Student: A lone proline sits in a loop at this site, among valines and polar side chains. The protein is the bifunctional N-acetylglucosamine-1-phosphate uridyltransferase/glucosamine-1-phosphate acetyltransferase of Haemophilus influenzae.

The target segment is: MIYDPARFDLRGTLEHGKDVEIDVNVIIEGSVKLGDRVKIGAGCVLKNVVIGNDVEIKPYSVLEDSVVGEKAAIGPFSRLRPGAELAAETHVGNFVEIKNLSLVKVLKLII

The starting binder, a nanobody, is: QVQLQESGGGLVQPGGSLRLSCAASGTDAIFRYAGWYRQAPGKERELVASINSEDSTYYAESVEGRFTISRDNVKNTLYLQMNSLKPEDTAMYYCRDYWTDSWGQGTQVTVSS

This is the structural model for those sequences.
Amino acid sequence: MIYDPARFDLRGTLEHGKDVEIDVNVIIEGSVKLGDRVKIGAGCVLKNVVIGNDVEIKPYSVLEDSVVGEKAAIGPFSRLRPGAELAAETHVGNFVEIKNLSLVKVLKLII
Amino acid sequence: QVQLQESGGGLVQPGGSLRLSCAASGTDAIFRYAGWYRQAPGKERELVASINSEDSTYYAESVEGRFTISRDNVKNTLYLQMNSLKPEDTAMYYCRDYWTDSWGQGTQVTVSS
Repeated sequence: MIYDPARFDLRGTLEHGKDVEIDVNVIIEGSVKLGDRVKIGAGCVLKNVVIGNDVEIKPYSVLEDSVVGEKAAIGPFSRLRPGAELAAETHVGNFVEIKNLSLVKVLKLII
Repeated sequence: QVQLQESGGGLVQPGGSLRLSCAASGTDAIFRYAGWYRQAPGKERELVASINSEDSTYYAESVEGRFTISRDNVKNTLYLQMNSLKPEDTAMYYCRDYWTDSWGQGTQVTVSS
């Protein structure tokens, strides 16, 4: 479900599973894959990302060239930079930036 | 569904080279976002290299400058060129297609004199 299609900016390709929810002011660039039951909060930007099932991406998060394991929770206001890969069930908190990490290191920084 | 099959592993001396291949077959069998992983005995599986839909690449620090990931979507094949191999590169190597969440069965690479 897309909450407001007039405020959804699809600039690339989107492939998605069932029961996906996309809030307002979301921008999709490049090639994006969403699993089942993914929730994308308002103001998110996703570019060239693959998102597993049951992931929640909270508002104003920016994900680029990254992979997110199933059941992960990201944001709000988090940044995944190119090369980030989050393991299943990883939680990335507010104002956290993940850069160039394979598989693992969840940084909990609140700024 | 996509099925992945690795090949090209084997025994090689230190300083040698190998080229791994991962062939994709089935529905939607092209590599959009894919990578190579390895698992040495007694260690956790680690990401070695990945390539996204725009040909941007990532390499683990331990292999950067020595390994090159590439793909050929006419042949639906993902490659890993491994140069200047070290004993520490000994592992089972797996390809993964993130788009379909598919894994290969693995191919063994052994670097030993």

How should I read the trials?

Tutor: All structures and outcomes here come from computation, and none from experiment. Each trial alters the baseline, meaning the best design so far. Numbering runs sequentially along each chain and follows no antibody scheme.

Student: Would Y33F in CDR1, Y58S in CDR2 and Y98D in CDR3 together be a step backward for this binder?

Tutor: The starting design has no reliable pose, so its tyrosines have no assignable partners. Yes, predicted binding worsens. The variant cannot be placed reliably either, which leaves the cause open.

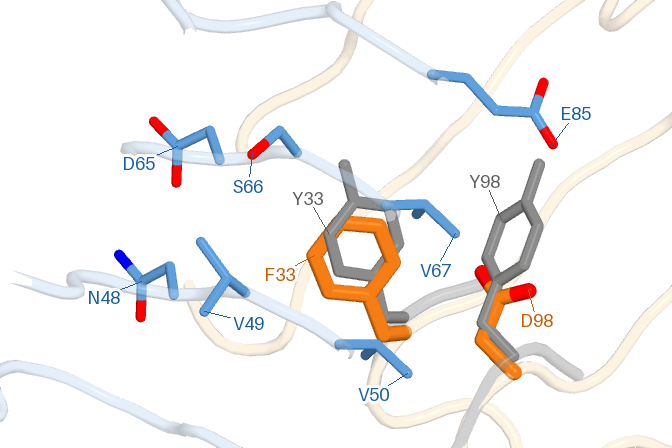
Y33F and Y98D near target V50, V67 and E85, with old side chains gray, new ones orange and target residues blue. Only one of the repeated predictions is pictured each time, with dashes for its possible hydrogen bonds; the discussion ignores those that don't recur across predictions.

Student: Is the variant with E54R in CDR2, plus R96S and T100L in CDR3, expected to bind less well than the baseline?

Tutor: Yes, weaker binding is predicted. Charges change in both loops, but without a trustworthy pose no single substitution can be blamed.

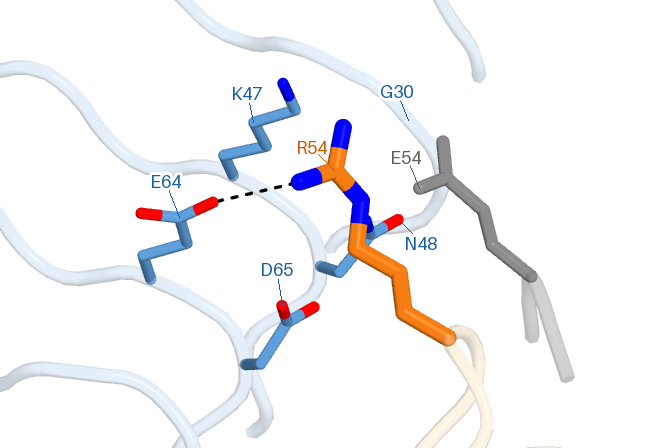
E54R with target K47, N48, E64 and D65.

Student: Summarise the binding consequence of I30G and Y33L in CDR1, combined with E54S.

Tutor: Reduced binding is predicted. All three side chains shrink, though the pose is too uncertain to say what is lost.

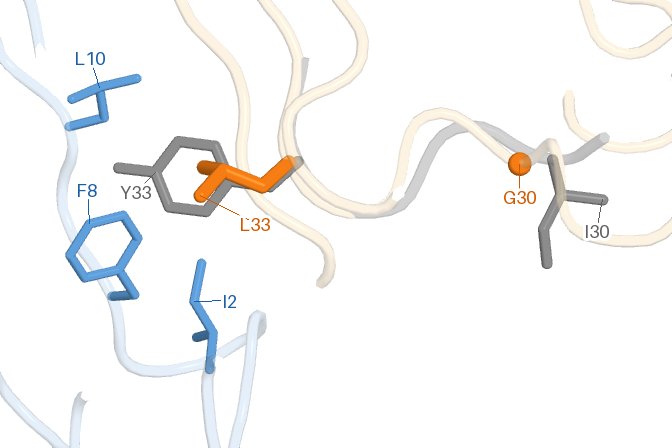
Y33L and I30G with target I2, F8 and L10, the old binder laid onto the new pose.

Student: Does Y33F with E54K and T100V represent an improvement?

Tutor: No, a predicted regression. Two hydroxyls go and a charge reverses, again with no dependable contacts to explain the result.

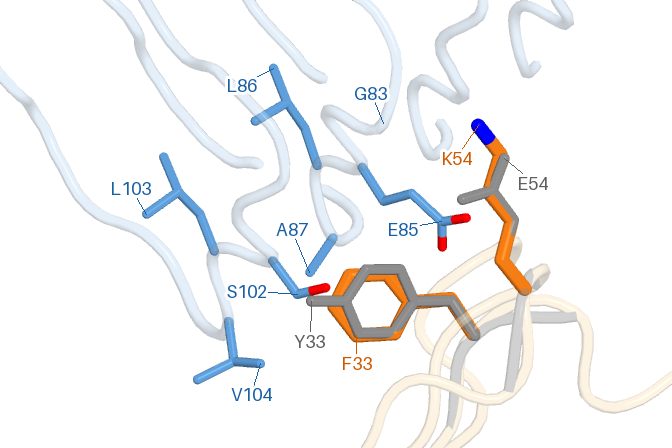
Y33F and E54K with target G83, E85 and L103, the old binder laid onto the new pose.

Student: Would W99Y alone, in CDR3, be a step backward?

Tutor: Yes, modelled binding worsens, so the starting design remains the baseline. Tryptophan's larger ring may offer something tyrosine cannot, but neither pose is settled enough to show it.

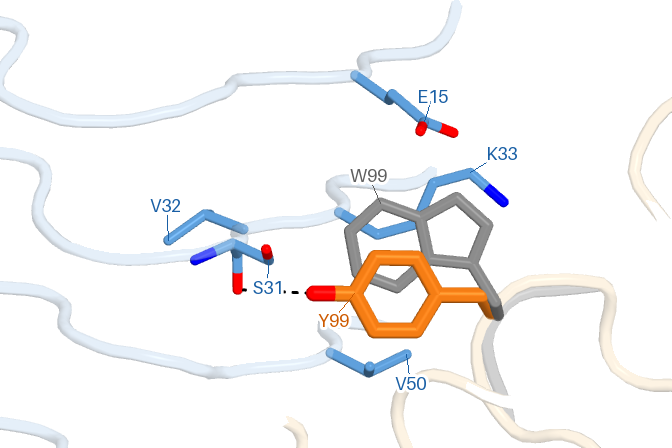
W99Y with target E15, K33 and V50.

Student: Is the Y58F variant, which lacks just a hydroxyl, expected to bind less well?

Tutor: No; better binding is predicted, and Y58F enters the baseline. The binder now has a credible pose, with F58 against the target's D65, P82 and G83. Proline and glycine offer a surface that suits an aromatic ring, and phenylalanine may fit there without the cost of burying a hydroxyl.

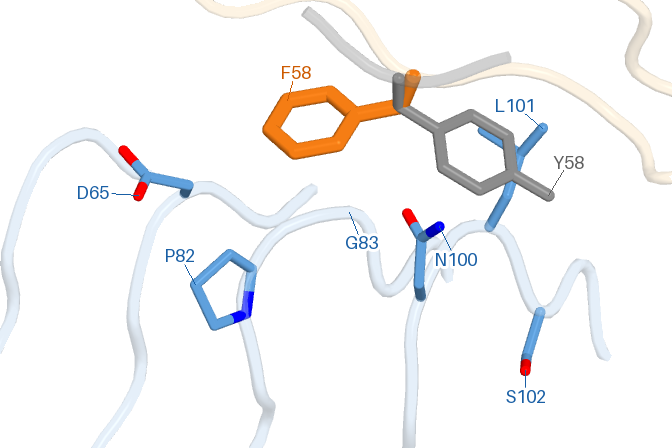
Y58F with target D65, P82, G83 and N100.

Student: Next door, the binder's Y59 has no lasting contact with the target. Does Y59F represent an improvement?

Tutor: No; predicted binding is neither better nor worse, and Y59 stays. F59 only grazes the target's L101, so the hydroxyl seems to matter little here.

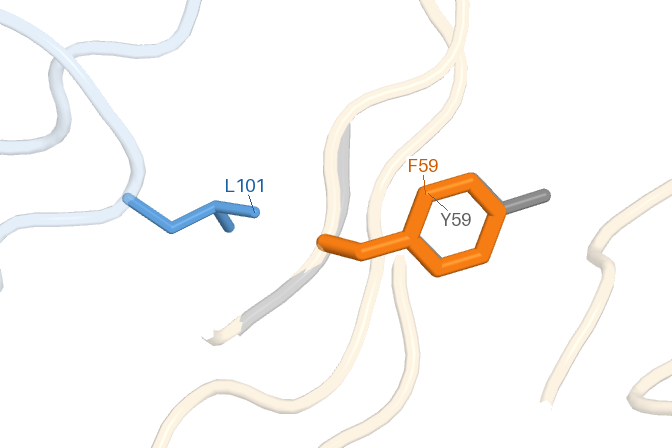
Y59F with target L101.

Student: The binder's E54 rests against and hydrogen-bonds to the target's N48, but lies near the like charge of target D65. Would E54H be a step backward?

Tutor: Yes, computed binding worsens, and the pose becomes uncertain. Losing glutamate's fit with N48 may cost more than relieving the repulsion gains.

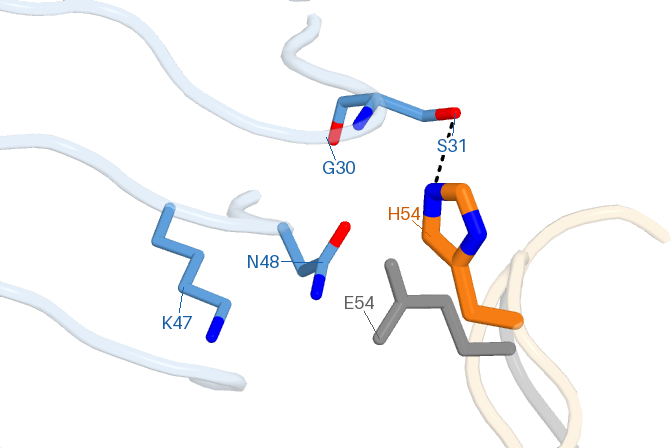
E54H with target G30, S31, K47 and N48.

Student: Is Y59L expected to weaken binding, given that Y59 has no steady partner on the target?

Tutor: Yes, weaker binding is predicted, and the binder loses its clear placement. Target contacts do not explain this. Since phenylalanine is tolerated, an aromatic ring may support the binder's own structure around CDR2.

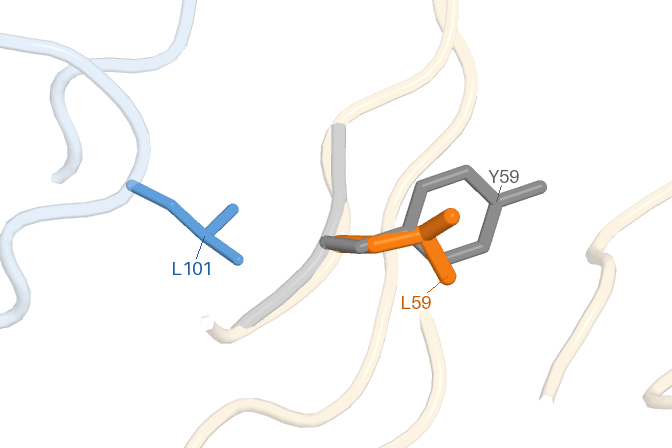
Y59L with target L101, the variant laid onto the earlier design's pose.

Student: The binder's Y98 lies against target V50, V67 and E85, and hydrogen-bonds to E85. Summarise the consequence of Y98G.

Tutor: Greatly reduced binding is predicted, with no reliable pose left. Glycine has no side chain to cover the valines or reach the glutamate, and it may also loosen CDR3.

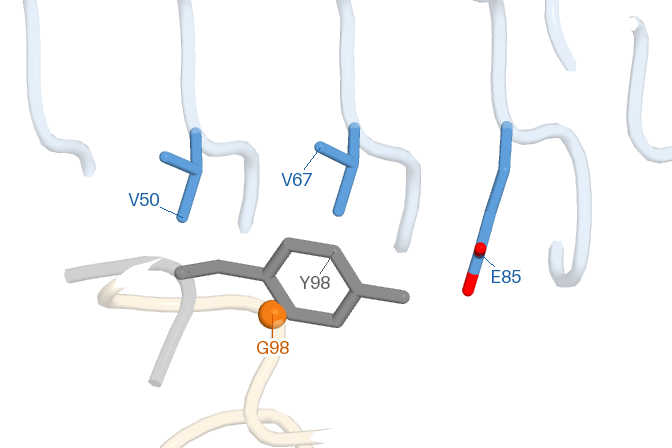
Y98G with target V50, V67 and E85.

Student: The binder's W99 covers target E15, S31, V32, K33 and V50, with a hydrogen bond to E15 and a backbone hydrogen bond to K33. Does W99E represent an improvement?

Tutor: No, a large predicted regression, and the pose becomes unreliable. Glutamate probably cannot replace a broad ring lying across these strands, and it may repel E15. The earlier W99Y result also fits a need for tryptophan's size and shape.

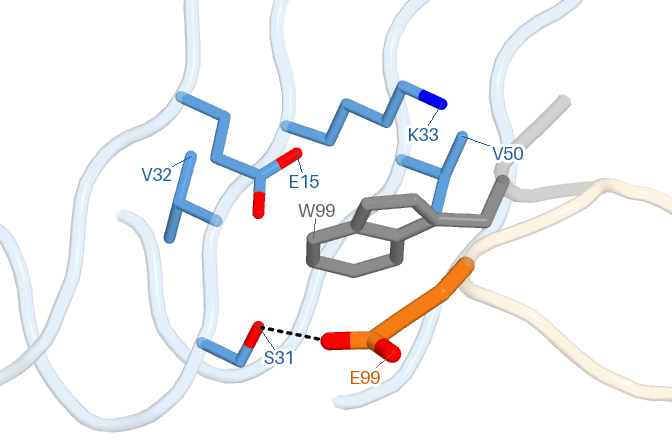
W99E with target E15, S31, V32, K33 and V50.

Student: Would Y98R be a step backward, given that tyrosine's contacts with target V50, V67 and E85?

Tutor: No, a predicted step forward, and it joins Y58F in the baseline. R98 still leans on V67 and forms a salt bridge with E85, though it leaves V50. Arginine's long stem and positive tip probably suit a valine beside an acid, whereas glycine serves neither.

Elsewhere, binder N52 gains packing against target N48 as E54 loses it, binder F58 trades target D65 for N100, and binder Y33 slips off V67.

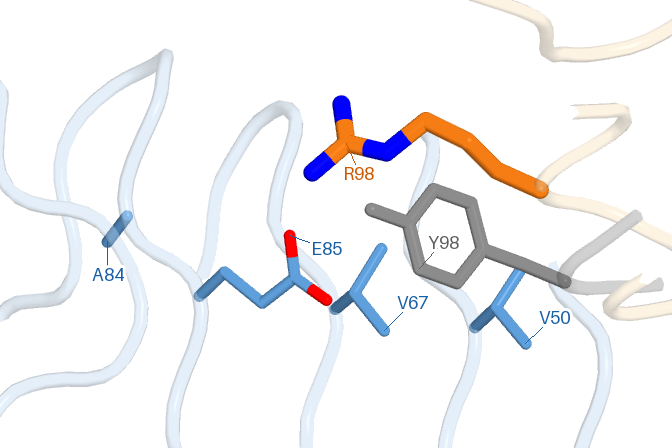
Y98R with target V50, V67, A84 and E85.

Student: In the binder, R32 of CDR1 only brushes target E15, S56 of CDR2 has no steady target contact, and R96 forms a salt bridge with target E85. Is the variant with R32K, S56G and R96A expected to bind less well?

Tutor: No; far better binding is predicted, and all three are carried forward. K32 forms a salt bridge with E15, while G56 and A96 make no lasting contact with the target. Binder Y33 now settles against target N48 and V67, and framework Y37 against E85.

The new salt bridge may help, and R96 may be dispensable once R98 pairs with E85. Because the substitutions arrive together, none can take the credit alone.

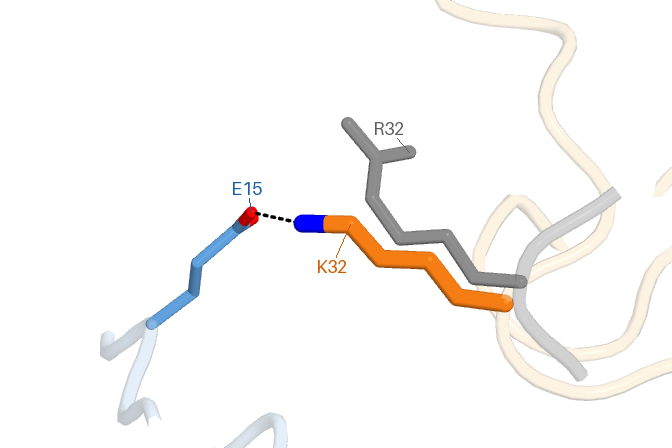
R32K with target E15.

Student: The binder's Y33 now touches target N48, V50, D65 and V67, and hydrogen-bonds to the backbone of D65 and S66. Summarise the consequence of Y33S.

Tutor: Reduced binding is expected. S33 makes only glancing contact with V50. Serine keeps a hydroxyl, but it is probably too short to reach that backbone and has no ring to cover the valines.

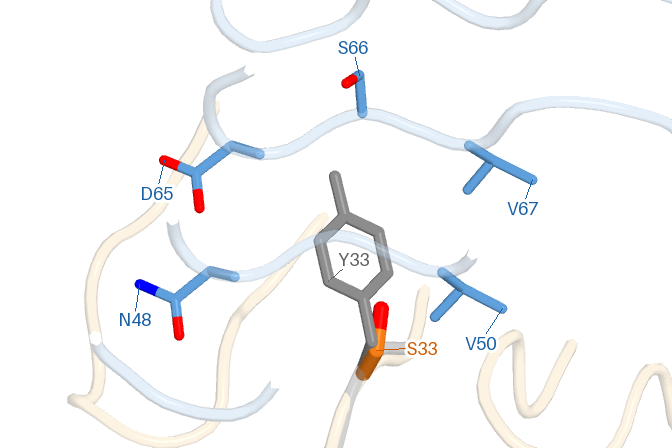
Y33S with target N48, V50, D65, S66 and V67.

Student: Binder E54 touches target G30 and hydrogen-bonds to N48, its neighbour D55 has no steady target partner, and R98 engages target V67 and E85. Does E54D with D55G and R98Y represent an improvement?

Tutor: No, a large predicted regression, leaving no dependable pose. Restoring tyrosine undoes a favorable substitution, aspartate may fall short of N48, and glycine may loosen CDR2. Their shares cannot be separated.

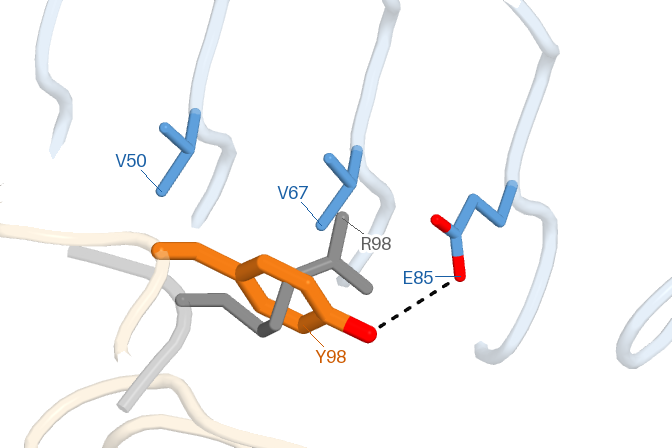
R98Y with target V50, V67 and E85.

Student: Would Y33R, F58V and R98Q be a step backward? In the baseline, Y33 spans target N48, V50, D65 and V67, F58 meets target P82, G83 and N100, and R98 pairs with target E85.

Tutor: Yes, predicted binding worsens greatly. R33 lies along target D65, S66 and V67 and still bonds to the D65 backbone, but gives up N48, V50 and the bond to S66. V58 keeps P82 and G83 but misses N100. Q98 retains V67, with a hydrogen bond to E85 replacing the salt bridge.

Binder L47 and E54 also lose their packing against target G83 and G30, respectively. Several partial losses probably add up, though no substitution is isolated.

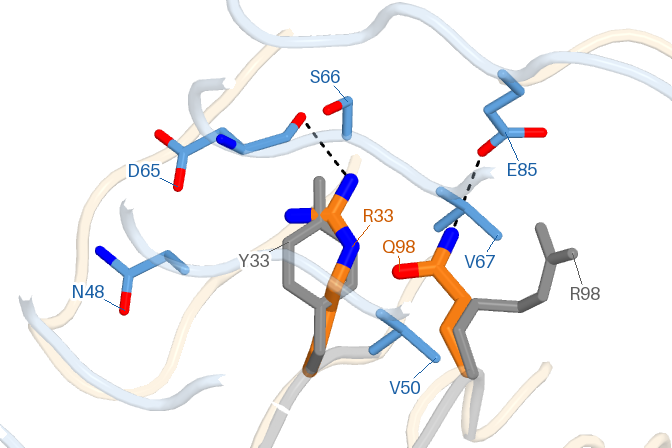
Y33R and R98Q with target N48, V50, D65, V67 and E85.

Student: Which design comes out best overall?

Tutor: The one carrying R32K, S56G, Y58F, R96A and Y98R. It is predicted to bind far better than the start, with moderate confidence in the modelled interface.

Its sequence is: QVQLQESGGGLVQPGGSLRLSCAASGTDAIFKYAGWYRQAPGKERELVASINSEDGTFYAESVEGRFTISRDNVKNTLYLQMNSLKPEDTAMYYCADRWTDSWGQGTQVTVSS

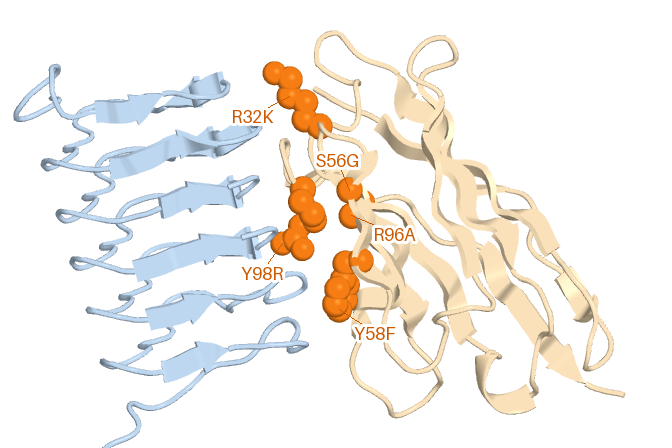
The whole final complex, with the target pale blue, the binder pale orange and side chains that differ from the start as orange spheres.

Student: What does this target want from a binder?

Tutor: The predictions favor aromatic rings over the target's valines and loops, with positive charges facing its glutamates. On the binder, that means tryptophan at 99 across the strands around target K33 and V50, tyrosine at 33 to cover V50 and V67 while bonding to the backbone, and phenylalanine at 58 against P82 and G83. Arginine at 98 suits target E85. Lysine at 32 pairs with target E15, although its support comes only in combination with small residues at 56 and 96.

Around these, the binder's N52, S53 and E54 supply hydrogen bonds in the patch formed by target S31, N48 and D65, while framework Y37 and L47 meet target E85 and G83.

The predictions argue most strongly against an acid at binder position 99 or glycine at 98. They also disfavor tyrosine at 99, serine at 33 and histidine at 54, and they favor keeping a ring at 59, even though it hardly meets the target.